# Side chains at the interface of a minibinder and a bacterial PIN domain protein

The starting design was a helical minibinder of 70 residues, modelled with its first helix lying against a bacterial PIN domain-containing protein and its second and fourth helices adding further contacts.

Target sequence: MFNTVVVDTSVLISSLLGRQGASREILRRCLQGEYNPLISNTLFLEYEDVSKRKRIVDRCSLTSEEIRELLNAFYNVCRWVNIYYLWRPNLVDEGDNFLIELAFAGNANYIITHNIRDFQNAELKFPDLTIIIPEKLLNMR

Starting binder sequence: SLFSSPYAIARILVFLGFTEEQIRQIIREFREAGDDENAEVFEQALELYLTGELHQEIQELLEENEEFNQ

A model of the two together, with the target as the first chain:
Amino acid sequence: MFNTVVVDTSVLISSLLGRQGASREILRRCLQGEYNPLISNTLFLEYEDVSKRKRIVDRCSLTSEEIRELLNAFYNVCRWVNIYYLWRPNLVDEGDNFLIELAFAGNANYIITHNIRDFQNAELKFPDLTIIIPEKLLNMR
Amino acid sequence: SLFSSPYAIARILVFLGFTEEQIRQIIREFREAGDDENAEVFEQALELYLTGELHQEIQELLEENEEFNQ
């Protein structure tokens, strides 16, 4: 299956703040089953932290209760992945790219992100993984 | 308590850009699964969706956020 994805927190933020419709469309397609999103404990905690920030909640078109409902619906369609990092020290040594670790452990085809530069070496190490912004993924057909 | 009123569901559906047909498909899936309680909640949300008032409200809020985010 070529629609297993990791949704970077940057995409969640842009979907909540309404800056671009492409990020919201990614979430909608996940909720509809077109994309199969992965989640780990680390990503879950990051989503929870971001979605509760007053600056995010105050600027979102949805209320805090509605944001909670949206996130819970999203978690319900996620596949949860337990990650053990014992044999991948290069990712740990770069200190921050748990999304690559999640994508590899869960056999994702895409990491969907606005921060492509953070992943520039990932495709060399993981040739079946594509790093992509929401707008480009939606236009691949 | 994690899922609230039909009004909140309708706002989320408008916000995420669901179409009427996609919402009706959700309702059919609830009915086929025997979950008539959620099907009724989503039918009430669809009624609010179809008035068009939430679309105007959400569109205005999204435009305001875009202005602040620039």

On binder helix 1, Ile12, Phe15 and Leu16 met a patch that included the target's Leu16, Leu62 and Leu70, while binder Arg11 formed a salt bridge with target Glu66. In the binder's loops, Ser4 hydrogen-bonded to target Glu69, and Phe18 rested against target Arg28, Leu31 and Gln32. Helix 4 ran past the target's Arg19, Arg24, Arg59 and Ser61.

All structures and effects on binding came from computation, and none was measured. In each round, a variant was compared with the best design so far, called the reference.

## Round 1: tyrosine in place of Phe3

Tyrosine in place of the binder's Phe3 was predicted to be neutral. In the opening loop, phenylalanine had only grazed target Glu69 and Ala73, and tyrosine brushed Glu69 alone. The added hydroxyl apparently found little to do, and the reference stayed.

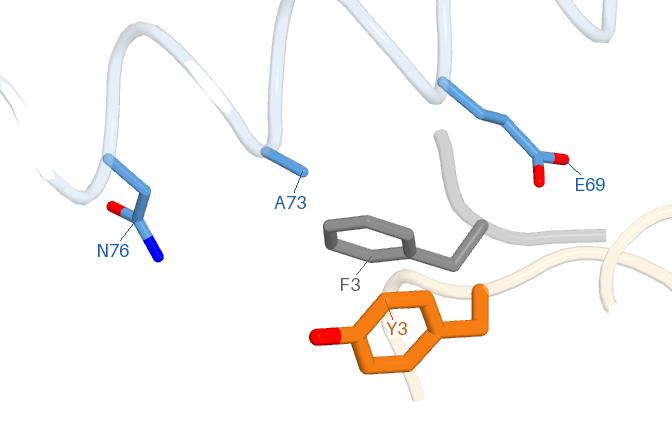
Tyrosine in place of Phe3 near target Glu69, Ala73 and Asn76, with the old side chain gray, the new one orange and target residues blue. The close-ups each come from a single predicted structure, whose polar contacts are dashed; the discussion ignores those that don't recur across predictions.

## Round 2: arginine in place of Leu62

With arginine in place of the binder's Leu62, the design scored about level with the reference and was set aside. Like leucine, this helix 4 arginine lay against target Arg24, now bringing two positive charges together. Its backbone gained a hydrogen bond to target Ser61, and contacts shifted elsewhere, so gains and costs may have cancelled.

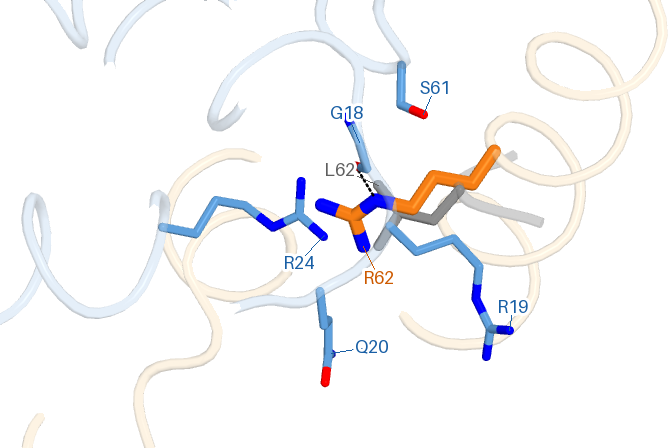
Arginine in place of binder Leu62, with target Arg19, Arg24 and Ser61.

## Round 3: histidine in place of Ala8

Histidine in place of Ala8, on binder helix 1, left predicted binding essentially unchanged. It preserved alanine's contact with target Glu66 and added a hydrogen bond to it. Such a bond may gain little over bonding to water, and the mutation was not kept.

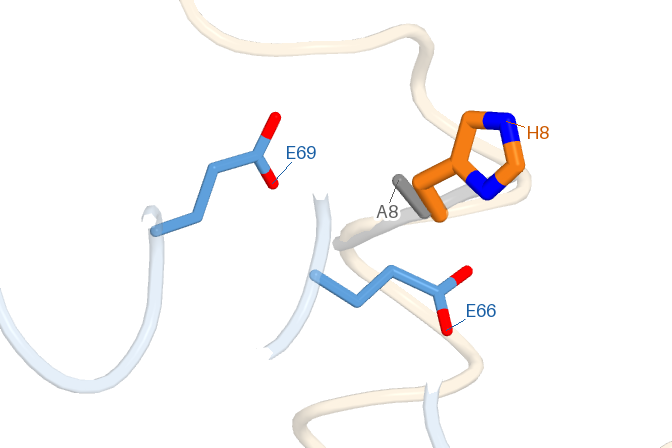
Histidine in place of Ala8, with target Glu66 and Glu69.

## Round 4: lysine in place of Leu16

Lysine in place of the binder's Leu16 was predicted to be strongly deleterious. The helix 1 leucine had sat against target Leu70, whereas the variant could not be placed reliably. A positive charge probably suited neither the target's leucines nor its nearby Arg24 and Arg28.

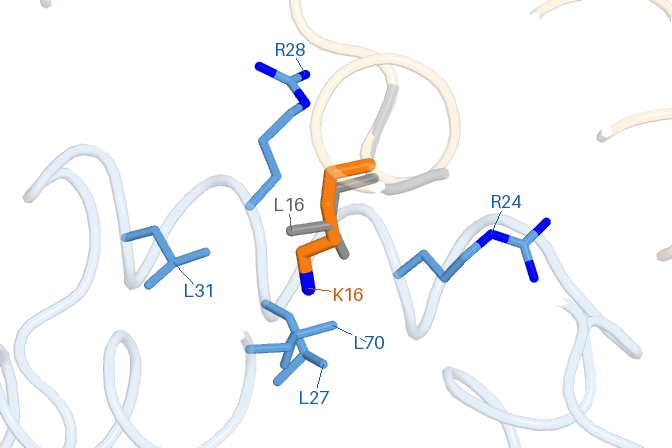
Lysine in place of binder Leu16, overlaid on the reference pose, with target Arg24, Leu27, Arg28 and Leu70.

## Round 5: glutamine in place of Leu16

Glutamine in place of the binder's Leu16 scored far below the reference. Where leucine had met target Leu70, there was again no trustworthy arrangement to inspect. Since glutamine is uncharged, this suggested that losing the hydrophobic side chain was costly in itself.

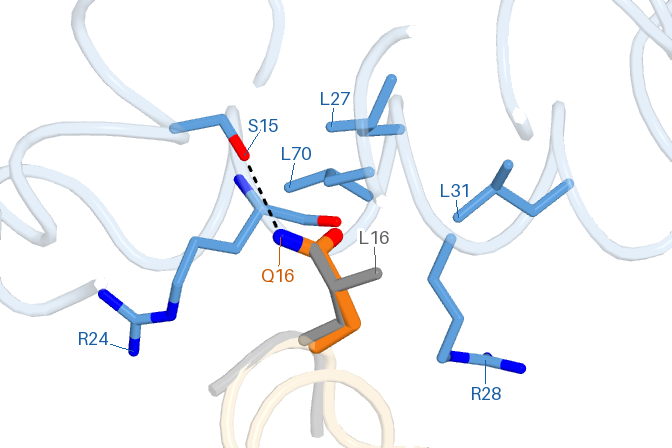
Glutamine in place of binder Leu16, with target Leu27, Leu31 and Leu70.

## Round 6: leucine in place of Phe15

Leucine in place of Phe15, on binder helix 1, was predicted to destabilize the complex. The ring had touched target Ser15, Leu16, Arg24, Ser61, Leu62 and Leu70, of which leucine reached only Arg24 and Leu62. Although still hydrophobic, it seemed too small to fill the site.

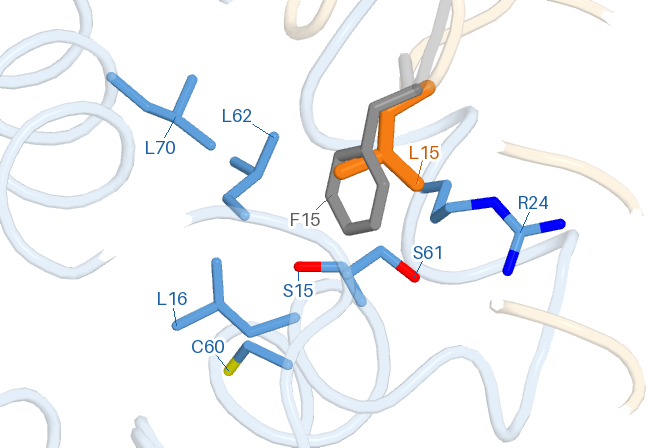
Leucine in place of Phe15, with target Leu16, Arg24, Leu62 and Leu70.

## Round 7: leucine in place of Ala8

The variant with leucine in place of the binder's Ala8 scored below the reference. Leucine lay against target Glu65, Glu66 and Glu69, and binder Ser4 lost its hydrogen bonds to that last glutamate. Histidine had been tolerated, so a greasy, branched group among acids was a likelier problem than size alone.

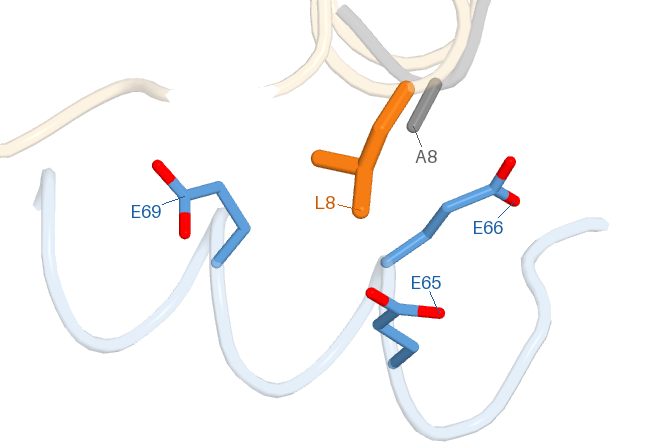
Leucine in place of Ala8, with target Glu65, Glu66 and Glu69.

## Round 8: aspartate in place of Leu16, tyrosine in place of Phe68

Together, aspartate in place of the binder's Leu16 and tyrosine in place of its Phe68 were predicted to be highly deleterious. No dependable binding geometry emerged. Phe68, on helix 4, had only skimmed target Arg59, so the earlier polar substitutions made aspartate the likelier cause, though the mutations were not separated.

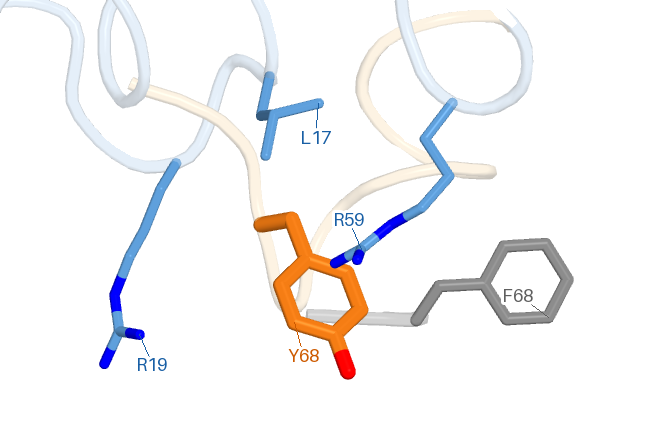
Tyrosine in place of Phe68, overlaid on the reference pose, with target Leu17, Arg19 and Arg59.

## Round 9: tryptophan in place of Phe15

Tryptophan in place of the binder's Phe15 scored below the reference. The larger ring still reached the target's leucines, but the contact with target Ser61 and the backbone hydrogen bond to target Arg24 disappeared. Binder Ser4 also let go of target Glu69, suggesting that the extra bulk shifted the binder.

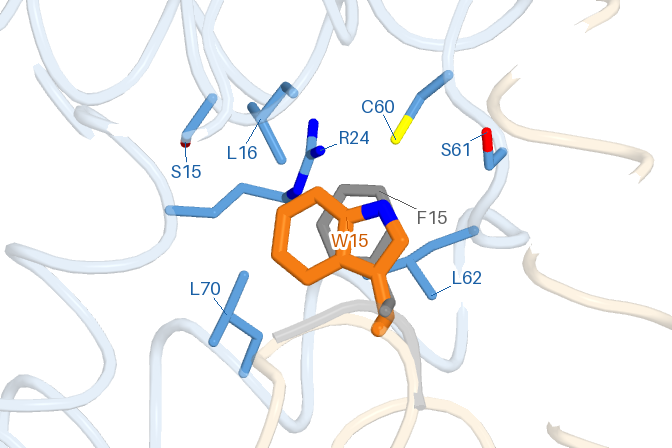
Tryptophan in place of Phe15, with target Leu16, Arg24, Ser61 and Leu70.

## Round 10: lysine in place of Ile26

Lysine in place of Ile26, on binder helix 2, was predicted to be beneficial. Isoleucine had made no lasting contact with the target, while lysine hydrogen-bonded to the backbone of target Leu31. Its long reach and terminal amine plausibly extended the interface, and this variant became the reference.

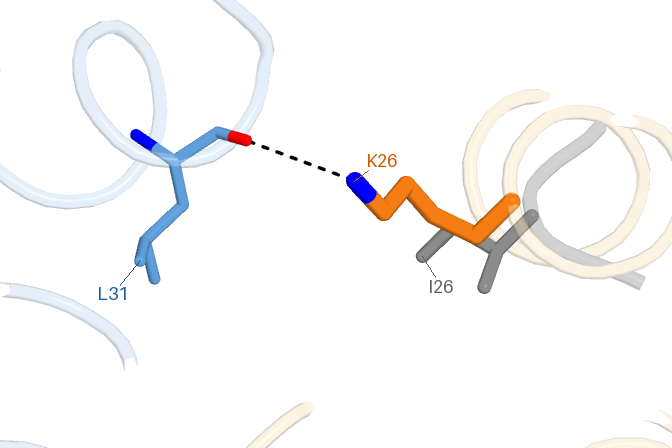
Lysine in place of Ile26, with target Leu31.

## Round 11: tryptophan in place of Phe15, glutamate in place of Leu61

Pairing tryptophan in place of the binder's Phe15 with glutamate in place of its Leu61 was predicted to be neutral. Tryptophan now hydrogen-bonded to target Ser61, which the helix 4 glutamate, unlike leucine, scarcely reached. Both the reference and the accompanying mutation differed from round 9, so the milder result had no single clear cause. Neither mutation was kept.

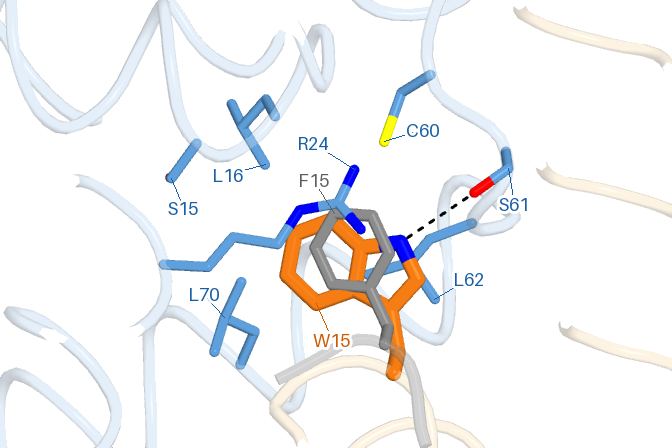
Tryptophan in place of Phe15, with target Arg24, Ser61, Leu62 and Leu70.

## Round 12: glutamate in place of Leu62

Glutamate in place of the binder's Leu62 was predicted to stabilize the complex. Leucine had simply leaned on target Arg24, but glutamate formed a salt bridge with it, touched target Arg19 and hydrogen-bonded to target Ser61. The site apparently tolerated leucine or arginine but rewarded a complementary charge. Glu62 joined Lys26 in the reference.

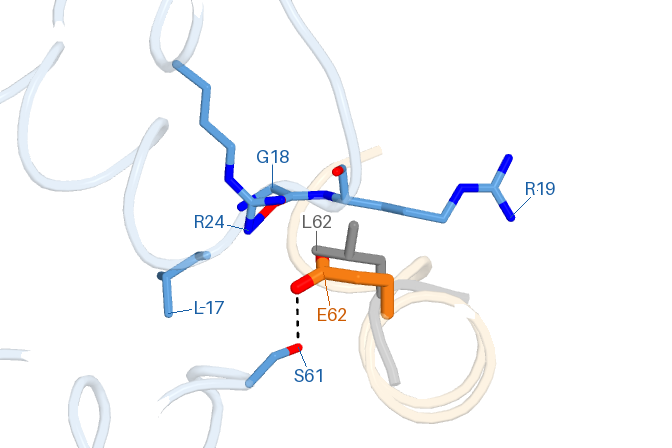
Glutamate in place of binder Leu62, with target Arg19, Arg24 and Ser61.

## Round 13: glutamate in place of Phe15

With glutamate in place of the binder's Phe15, the design scored far below the reference. The ring had nestled against target Leu16, Cys60 and Leu62, while the variant's placement was uncertain. Even with target Arg24 nearby, burying a carboxylate there was probably too costly.

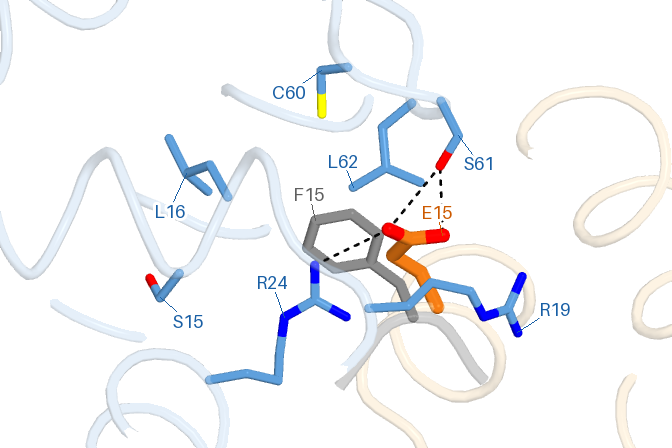
Glutamate in place of Phe15, with target Leu16, Arg24, Cys60 and Leu62.

## Round 14: alanines in place of Phe15 and Leu16

Alanines in place of the binder's Phe15 and Leu16 were predicted to destabilize the complex greatly. Binder Ala15 retained only the backbone hydrogen bond to target Arg24 and contact with target Leu62, while binder Ala16 fell short of target Leu70. Methyl groups presumably left the patch underfilled, though each mutation's share was unresolved.

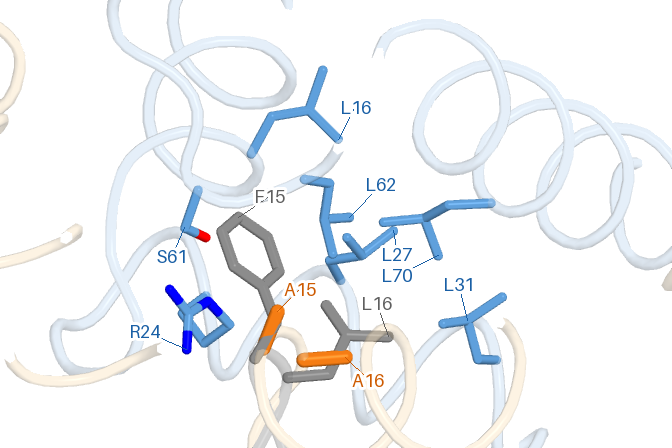
Alanines in place of binder Phe15 and Leu16, with target Arg24, Leu27, Leu62 and Leu70.

## Round 15: leucine in place of Ile9, glycine in place of Gln22

A binder with leucine in place of Ile9 and glycine in place of Gln22 scored above the reference. Position 9, on helix 1, had no persistent target contact before or after. On helix 2, glutamine's contact with target Gln32 gave way to a backbone hydrogen bond, and binder Phe18 gained contact with target Leu31. Glycine may have allowed a closer approach, but neither mutation was tested alone. Both were carried forward.

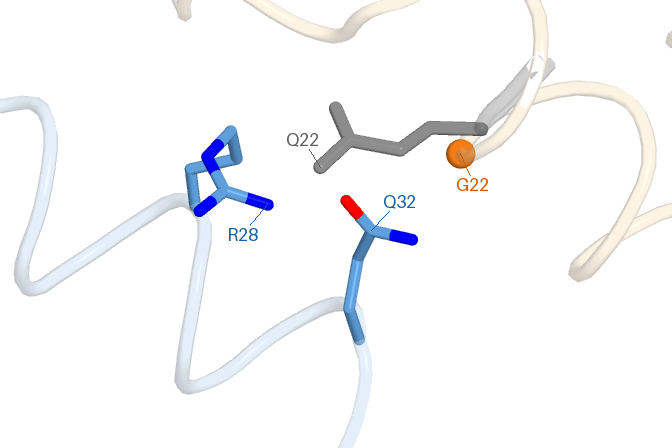
Glycine in place of Gln22, with target Arg28 and Gln32.

## Round 16: glutamine in place of Phe15

For glutamine in place of the binder's Phe15, the predicted effect was severely deleterious. Glutamine hydrogen-bonded to target Ser61 and the backbone of target Ser15, but lost the ring's contacts with target Leu16, Cys60 and Leu70. The new polar bonds apparently could not replace that hydrophobic packing.

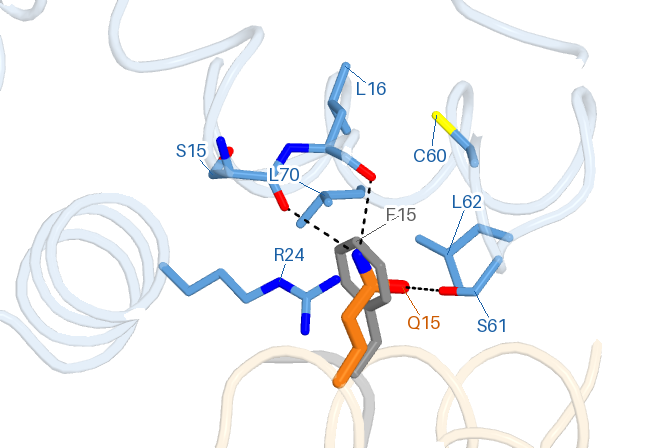
Glutamine in place of Phe15, with target Ser15, Leu16, Ser61 and Leu70.

## The design with Leu9, Gly22, Lys26 and Glu62

The best design overall came from round 15. It scored far above the start, and its interface was predicted with confidence.

Final binder sequence: SLFSSPYALARILVFLGFTEEGIRQKIREFREAGDDENAEVFEQALELYLTGELHQEIQELEEENEEFNQ

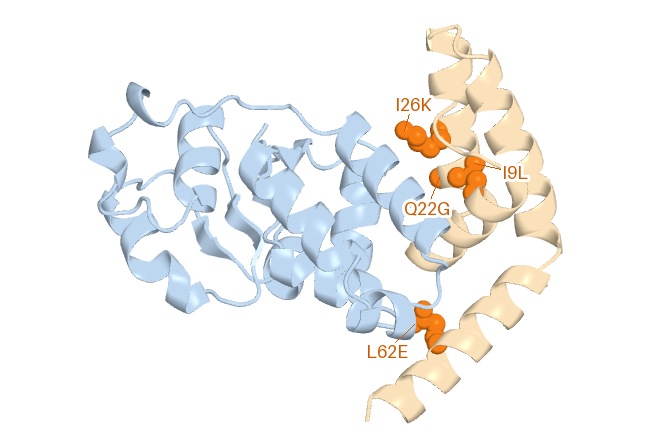
The final complex, with the target pale blue, the binder pale orange and side chains that differ from the start as orange spheres.

## What the predictions favored

The predictions favored a hydrophobic center on binder helix 1, with Phe15 against the target's Leu16, Leu62 and Leu70, and binder Leu16 against target Leu27 and Leu70. Nothing tried at position 15 surpassed phenylalanine: leucine scored lower, and tryptophan at best drew level alongside another mutation.

Around that center, they favored matched polar groups, namely an acid at binder position 62 facing target Arg24 and a lysine at 26 reaching the backbone of target Leu31. Binder Gly22 and Leu9 were favored as a pair. The binder's Ser4, Arg11 and Phe18 remained in the interface, although no mutation tested them.

The changes to avoid, by these predictions, were polar or charged side chains at binder positions 15 and 16, shrinking both to alanine, and leucine at position 8 beside the target's glutamates.